# Reading a minibinder interface on ribosomal protein eS6

The starting design is a 64-residue minibinder modelled against small ribosomal subunit protein eS6 from Halobacteria.

Target: MASFTVVVGDPDSGASYQLEAEEQDANRFLGKSIGEEVDGGAVGLDGYTLEITGGSDEAGRPLNETVAGSNLKEVLMSGRQTGYKPKRDGERRRITVRGREIGDTVAQVNAAVVDRGNTSVEELLGLADGDDDADE

Starting design: RRYRVLNEMRLTEDMTLEELQEFARRMGFATGGFYKMLMESDMTAEEFIEFFRSQGMYPVPPPR

Binder residues 6–11 form a strand that pairs with the target's backbone from G14 to Q18. The binder's first helix lies against target S16, its second reaches P62 and G83, and its third meets T82, K85 and N110. All structures and outcomes here come from computation, not experiment. Substitutions always refer to the binder, and each variant is built on and compared with the running best.

## Variant 1

Q: Binder F23, in the first helix, rests against target S16, and loop residue Y58 against target P11. Is F23T+Y58M predicted to strengthen binding?

A: No, it probably weakens it greatly. No reliable bound arrangement emerges. Losing both aromatic rings may remove support for the interface or the fold, but neither substitution is isolated.

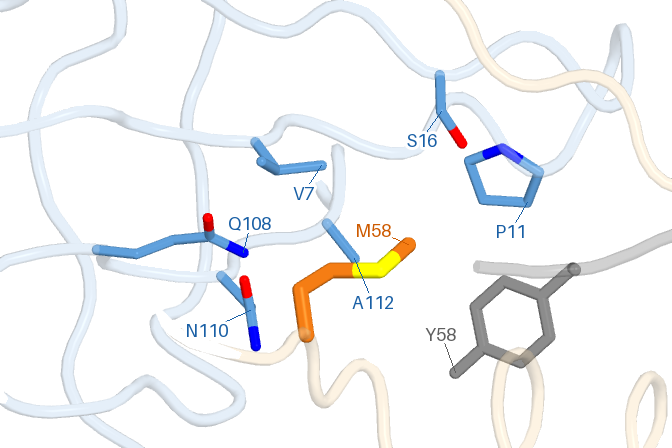
Y58M, laid onto the earlier pose near target P11 and N110, with the old side chain gray, the new one orange and target residues blue. Each close-up shows one of several predicted models, with close polar atoms joined by dashes; the discussion ignores those that don't recur across predictions.

## Variant 2

Q: Binder loop residue M57 covers target V7, V8 and G9, while Y58 meets P11. Quick check on the prediction for M57L+Y58H: gain, loss, or wash?

A: Wash. The shorter L57 keeps only target V7, and H58 still meets P11. Leucine's nonpolar surface and histidine's ring seem adequate replacements.

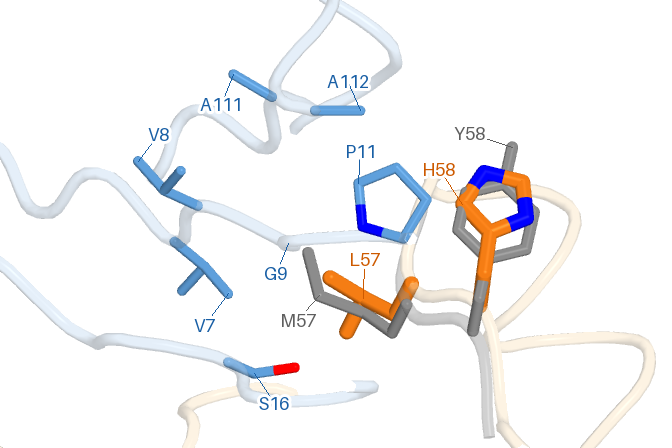
M57L+Y58H near target V7, V8, G9 and P11.

## Variant 3

Q: Binder M27, in the first helix, lies across target S16, Y17 and Q18, and its backbone hydrogen-bonds to Q108. Binder loop residue V60 touches target S13 and G14. Predicted verdict on M27H+V60R?

A: Strongly detrimental. The complex cannot be modelled with confidence. Both nonpolar side chains become polar, and either could be responsible.

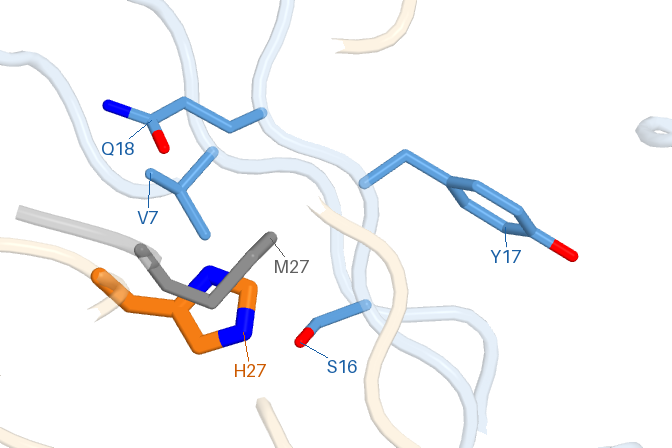
M27H beside target V7, S16, Y17 and Q18.

## Variant 4

Q: In the binder's loops, R4 grazes target Q18, L19 and E20, and the backbone of D42 hydrogen-bonds to target K85. Report the expected binding outcome of R4E+D42E.

A: Likely comparable to the running best. E4 remains peripheral, and E42 only brushes target K85. Tolerance of a charge reversal suggests that the side chain at position 4 contributes little here.

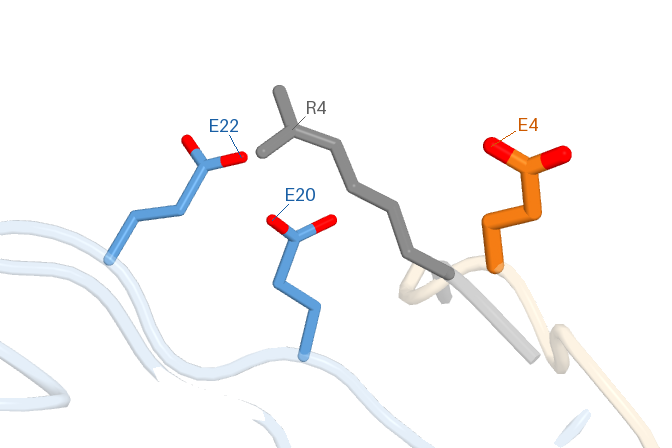
R4E near target E20 and E22.

## Variant 5

Q: Binder Q55, in the third helix, hydrogen-bonds to target N110 and, through its backbone, to T53. Binder M57 spans target V7 to G9. Does Q55S+M57F show enhanced predicted affinity?

A: No, greatly diminished. No dependable pose is found. Serine may be too short to reach target N110, or phenylalanine too bulky beside V7.

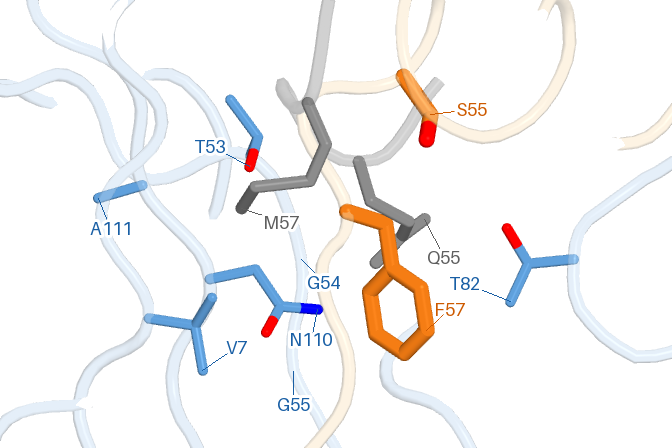
Q55S+M57F, laid onto the earlier pose near target V7, T53 and N110.

## Variant 6

Q: Binder strand residue M9 pairs with the backbone of target S16, and F51, in the third helix, leans on T82. I'm curious: does M9Q+F51M hold the target more firmly in the model?

A: No, about as firmly. Q9 keeps the pairing, which needs only its backbone. M51 largely leaves target T82, but binder S54 gains a hydrogen bond there, perhaps compensating.

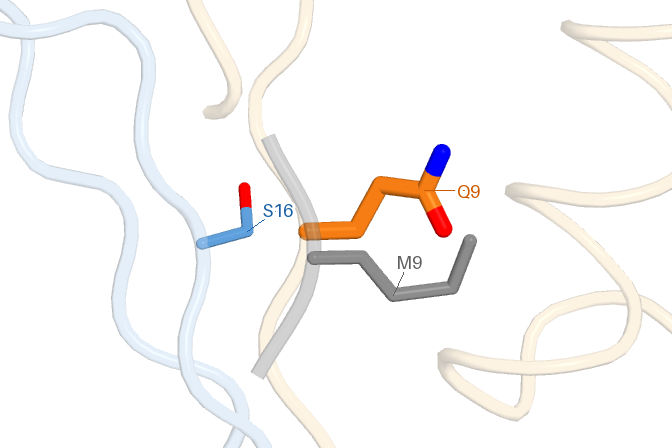
M9Q beside target S16.

## Variant 7

Q: Binder F34, in the second helix, sits against target S56 and P62, while Q55 bonds to T53 and N110. Is F34L+Q55R predicted to strengthen binding?

A: No, probably neutral. L34 makes only glancing contact. R55 preserves the hydrogen bonds and also lies along target N110, suggesting that another long polar side chain can serve.

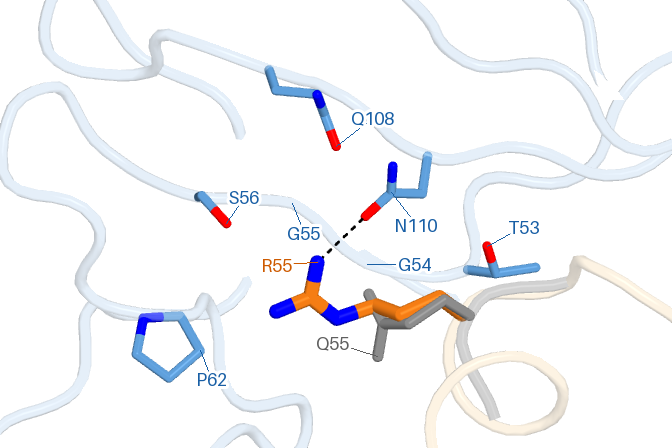
Q55R near target T53, G54 and N110.

## Variant 8

Q: Binder strand residue N7 bonds to target Q18 through both backbone and side chain, and Q55 bonds to T53 and N110. Is N7H+Q55M an expected gain, loss, or wash?

A: Loss. Backbone bonds and packing remain, with M55 against target G54 and N110, but the side-chain hydrogen bonds to Q18 and N110 disappear. Their loss plausibly explains the decline, though the shares are unknown.

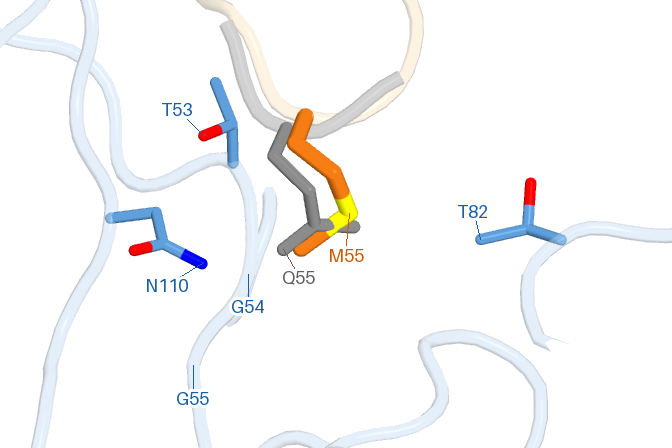
Q55M near target T53, G54 and N110.

## Variant 9

Q: Binder strand residue R10 hydrogen-bonds to the backbone of target S13, and Y58 rests against P11. Predicted verdict on R10L+Y58W?

A: Strongly detrimental. The model yields no trustworthy placement. Leucine cannot supply arginine's side-chain hydrogen bond, and tryptophan may crowd its site; either could matter.

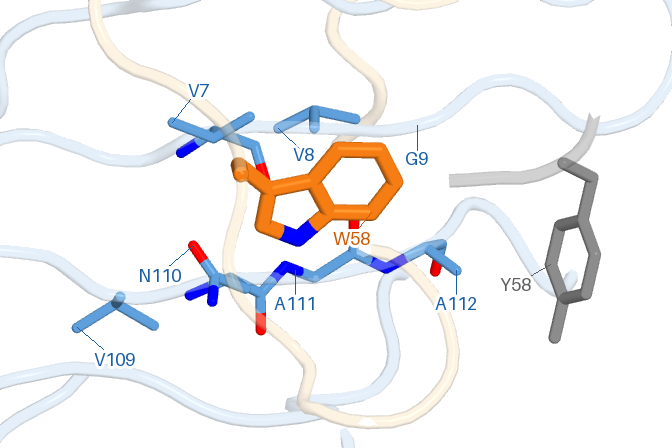
Y58W, laid onto the earlier pose near target V7, G9 and N110.

## Variant 10

Q: Binder F34 contacts target S56 and P62, and F51 contacts T82. Report the expected binding outcome of F34L+F51Q.

A: Likely comparable to the running best. L34 just skims target G83, while Q51 hydrogen-bonds to that residue's backbone and binder S54 bonds to T82. These polar contacts may offset the lost aromatic packing.

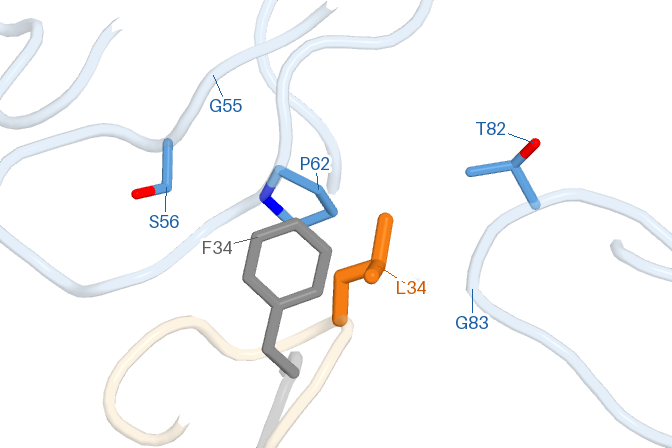
F34L near target S56, P62 and G83.

## Variant 11

Q: Binder strand residue E8 lies against target Y17, near the like-charged E122. Binder S41, in the second helix, grazes target K85. Does E8V+S41Q show enhanced predicted affinity?

A: No, comparable. V8 keeps the contact with target Y17, and Q41 stays marginal. Any relief of repulsion may be small, or offset as binder V5 loses target L127 and F51 loses T82.

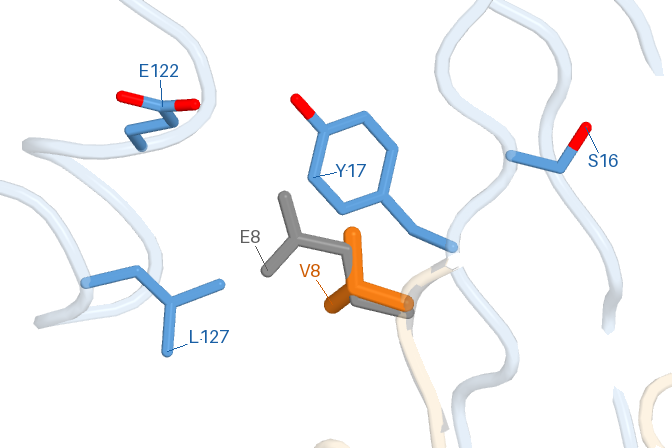
E8V near target Y17 and E122.

## Variant 12

Q: The backbone of binder D42 bonds to target K85, and V60 touches S13 and G14. I'd appreciate your insight: is D42E+V60I expected to bind more firmly?

A: No, about as firmly. E42 again loosens from target K85, while I60 keeps valine's partners, as suits a conservative change. Binder Y3 gains contacts with target D25, G41 and A42, without evident benefit.

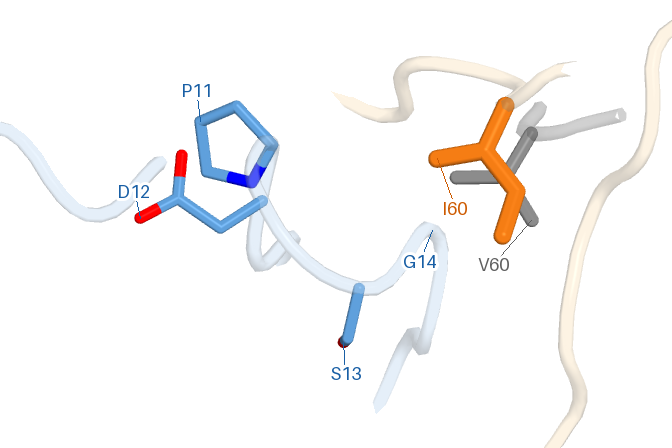
V60I beside target S13 and G14.

## Variant 13

Q: Binder F34 sits against target S56 and P62, and loop residue M43 against K85. Is F34Y+M43A predicted to strengthen binding?

A: Yes, likely, and this becomes the running best. Y34 nestles among target P62, T82, G83 and I95 and hydrogen-bonds to N64. Nearby, binder M37 gains target Y84 and R93, and L38 gains G83. Tyrosine's hydroxyl may anchor the helix, but A43, which withdraws from target K85, could also help it settle.

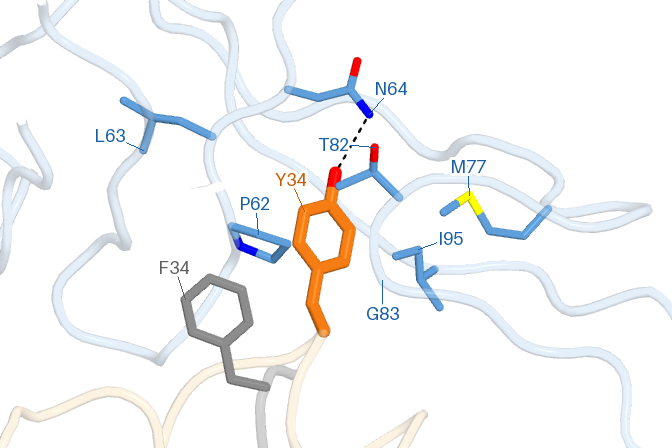
F34Y, with the old binder laid onto the new pose, near target P62, N64, G83 and I95.

## Variant 14

Q: Binder E8 lies against target Y17, and L38, in the second helix, against G83. Is E8P+L38W an expected gain, loss, or wash?

A: Loss. P8 still touches target Y17, but binder R4 and N7 lose their backbone bonds to E20 and Q18. W38 finds no lasting contact. Since valine was tolerated at position 8, proline's constrained backbone may distort the strand, although tryptophan could share the blame.

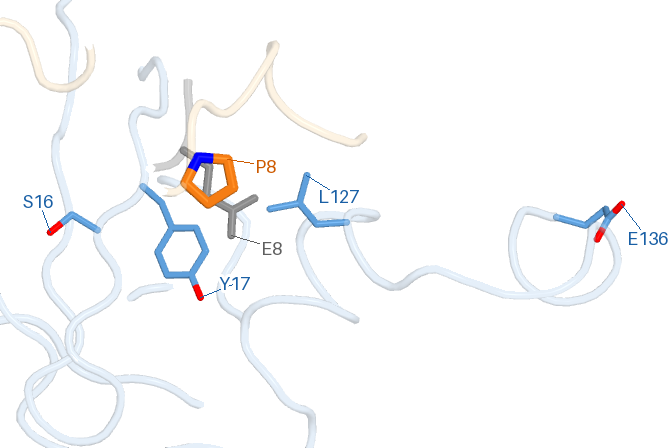
E8P near target S16, Y17 and L127.

## Variant 15

Q: Binder R4 now pairs with the backbone of target E20, and loop residue G32 brushes G60. Predicted verdict on R4M+G32N?

A: Beneficial, and both substitutions carry forward. M4 loses the pairing, and N32 only skims target G55, S56, G60 and P62. Binder Y3 gains hydrogen bonds to target D25 and G41, but similar contacts arose in variant 12 without benefit. The contacts leave this gain unexplained.

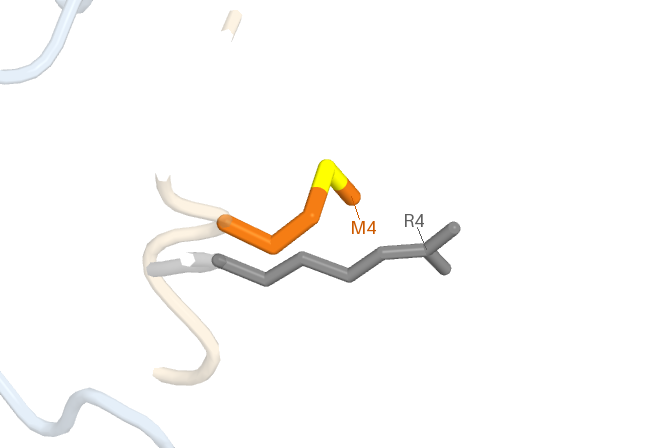
R4M, with no target residue close enough to be drawn.

## Variant 16

Q: Binder strand residue L6 pairs with and lies against target Q18, while loop residue F29 touches N110. Report the expected binding outcome of L6K+F29L.

A: Likely improved, giving a new running best. K6 retains target Q18 and adds a salt bridge to E20, a plausible fit for a long, positive side chain. L29 largely leaves target N110, while binder M27 shifts toward V7 and E50 bonds to T82. Neither substitution earns the credit alone.

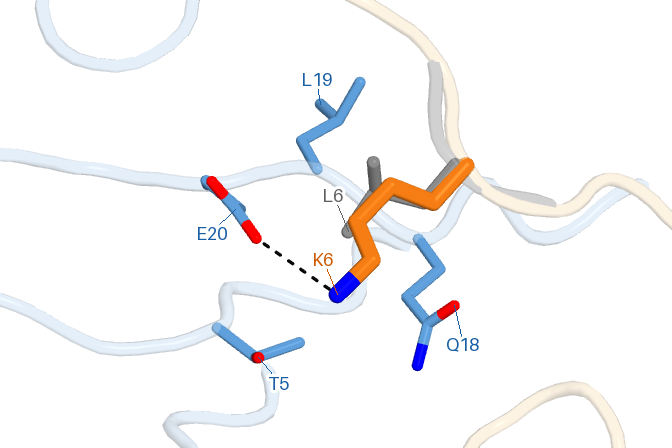
L6K beside target Q18, L19 and E20.

## Variant 17

Q: Binder Y34 now contacts target P62, G83, I95 and V97 and hydrogen-bonds to N64, while Y58 meets P11. Does Y34D+Y58H show enhanced predicted affinity?

A: No, diminished. D34 keeps only target P62, and binder M37, L38 and S41 lose contacts too. H58 still meets target P11 and was tolerated in variant 2. The likelier cause is therefore a short, charged aspartate in a largely nonpolar site.

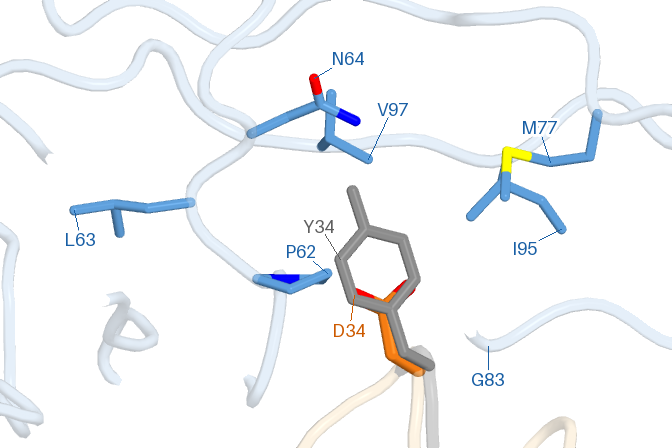
Y34D near target P62, N64, I95 and V97.

## What this target wants

The overall best is variant 16, carrying R4M+L6K+F29L+G32N+F34Y+M43A. Its modelled interface is confident, and it is predicted to bind far better than the start.

Final design: RRYMVKNEMRLTEDMTLEELQEFARRMGLATNGYYKMLMESDATAEEFIEFFRSQGMYPVPPPR

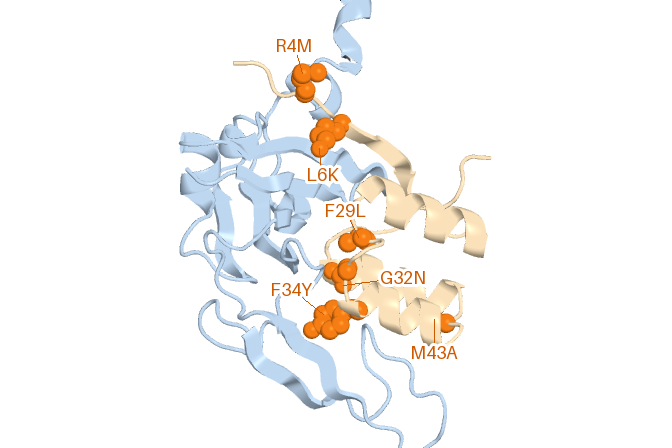
The final complex, with the target pale blue, the binder pale orange and side chains that differ from the start as orange spheres.

The predictions favor an intact binder strand along target G14 to Q18, with lysine at position 6 reaching E20, asparagine at 7 bonding to Q18, and arginine at 10 bonding to S13. Binder positions 8 and 9 are more permissive.

They also favor tyrosine at binder position 34, combining a ring for target P62, I95 and V97 with a hydroxyl for N64. Beside it, nonpolar M37 and L38 cover target Y84, while acidic E40, E47 and E50 meet target R93, K85 and R80. Binder position 55 suits a long hydrogen-bonding side chain facing target N110. Moderate nonpolar side chains suit binder positions 27, 57 and 60, with phenylalanine retained at 23 and tyrosine or histidine at 58.

The predictions disfavor proline in the binder strand, aspartate at 34, added bulk at 38, 57 or 58, polar replacements at 23, 27 or 60, and removing the side-chain hydrogen bonds at 7, 10 or 55. These cautions are inferences, because every variant changed a pair of residues together.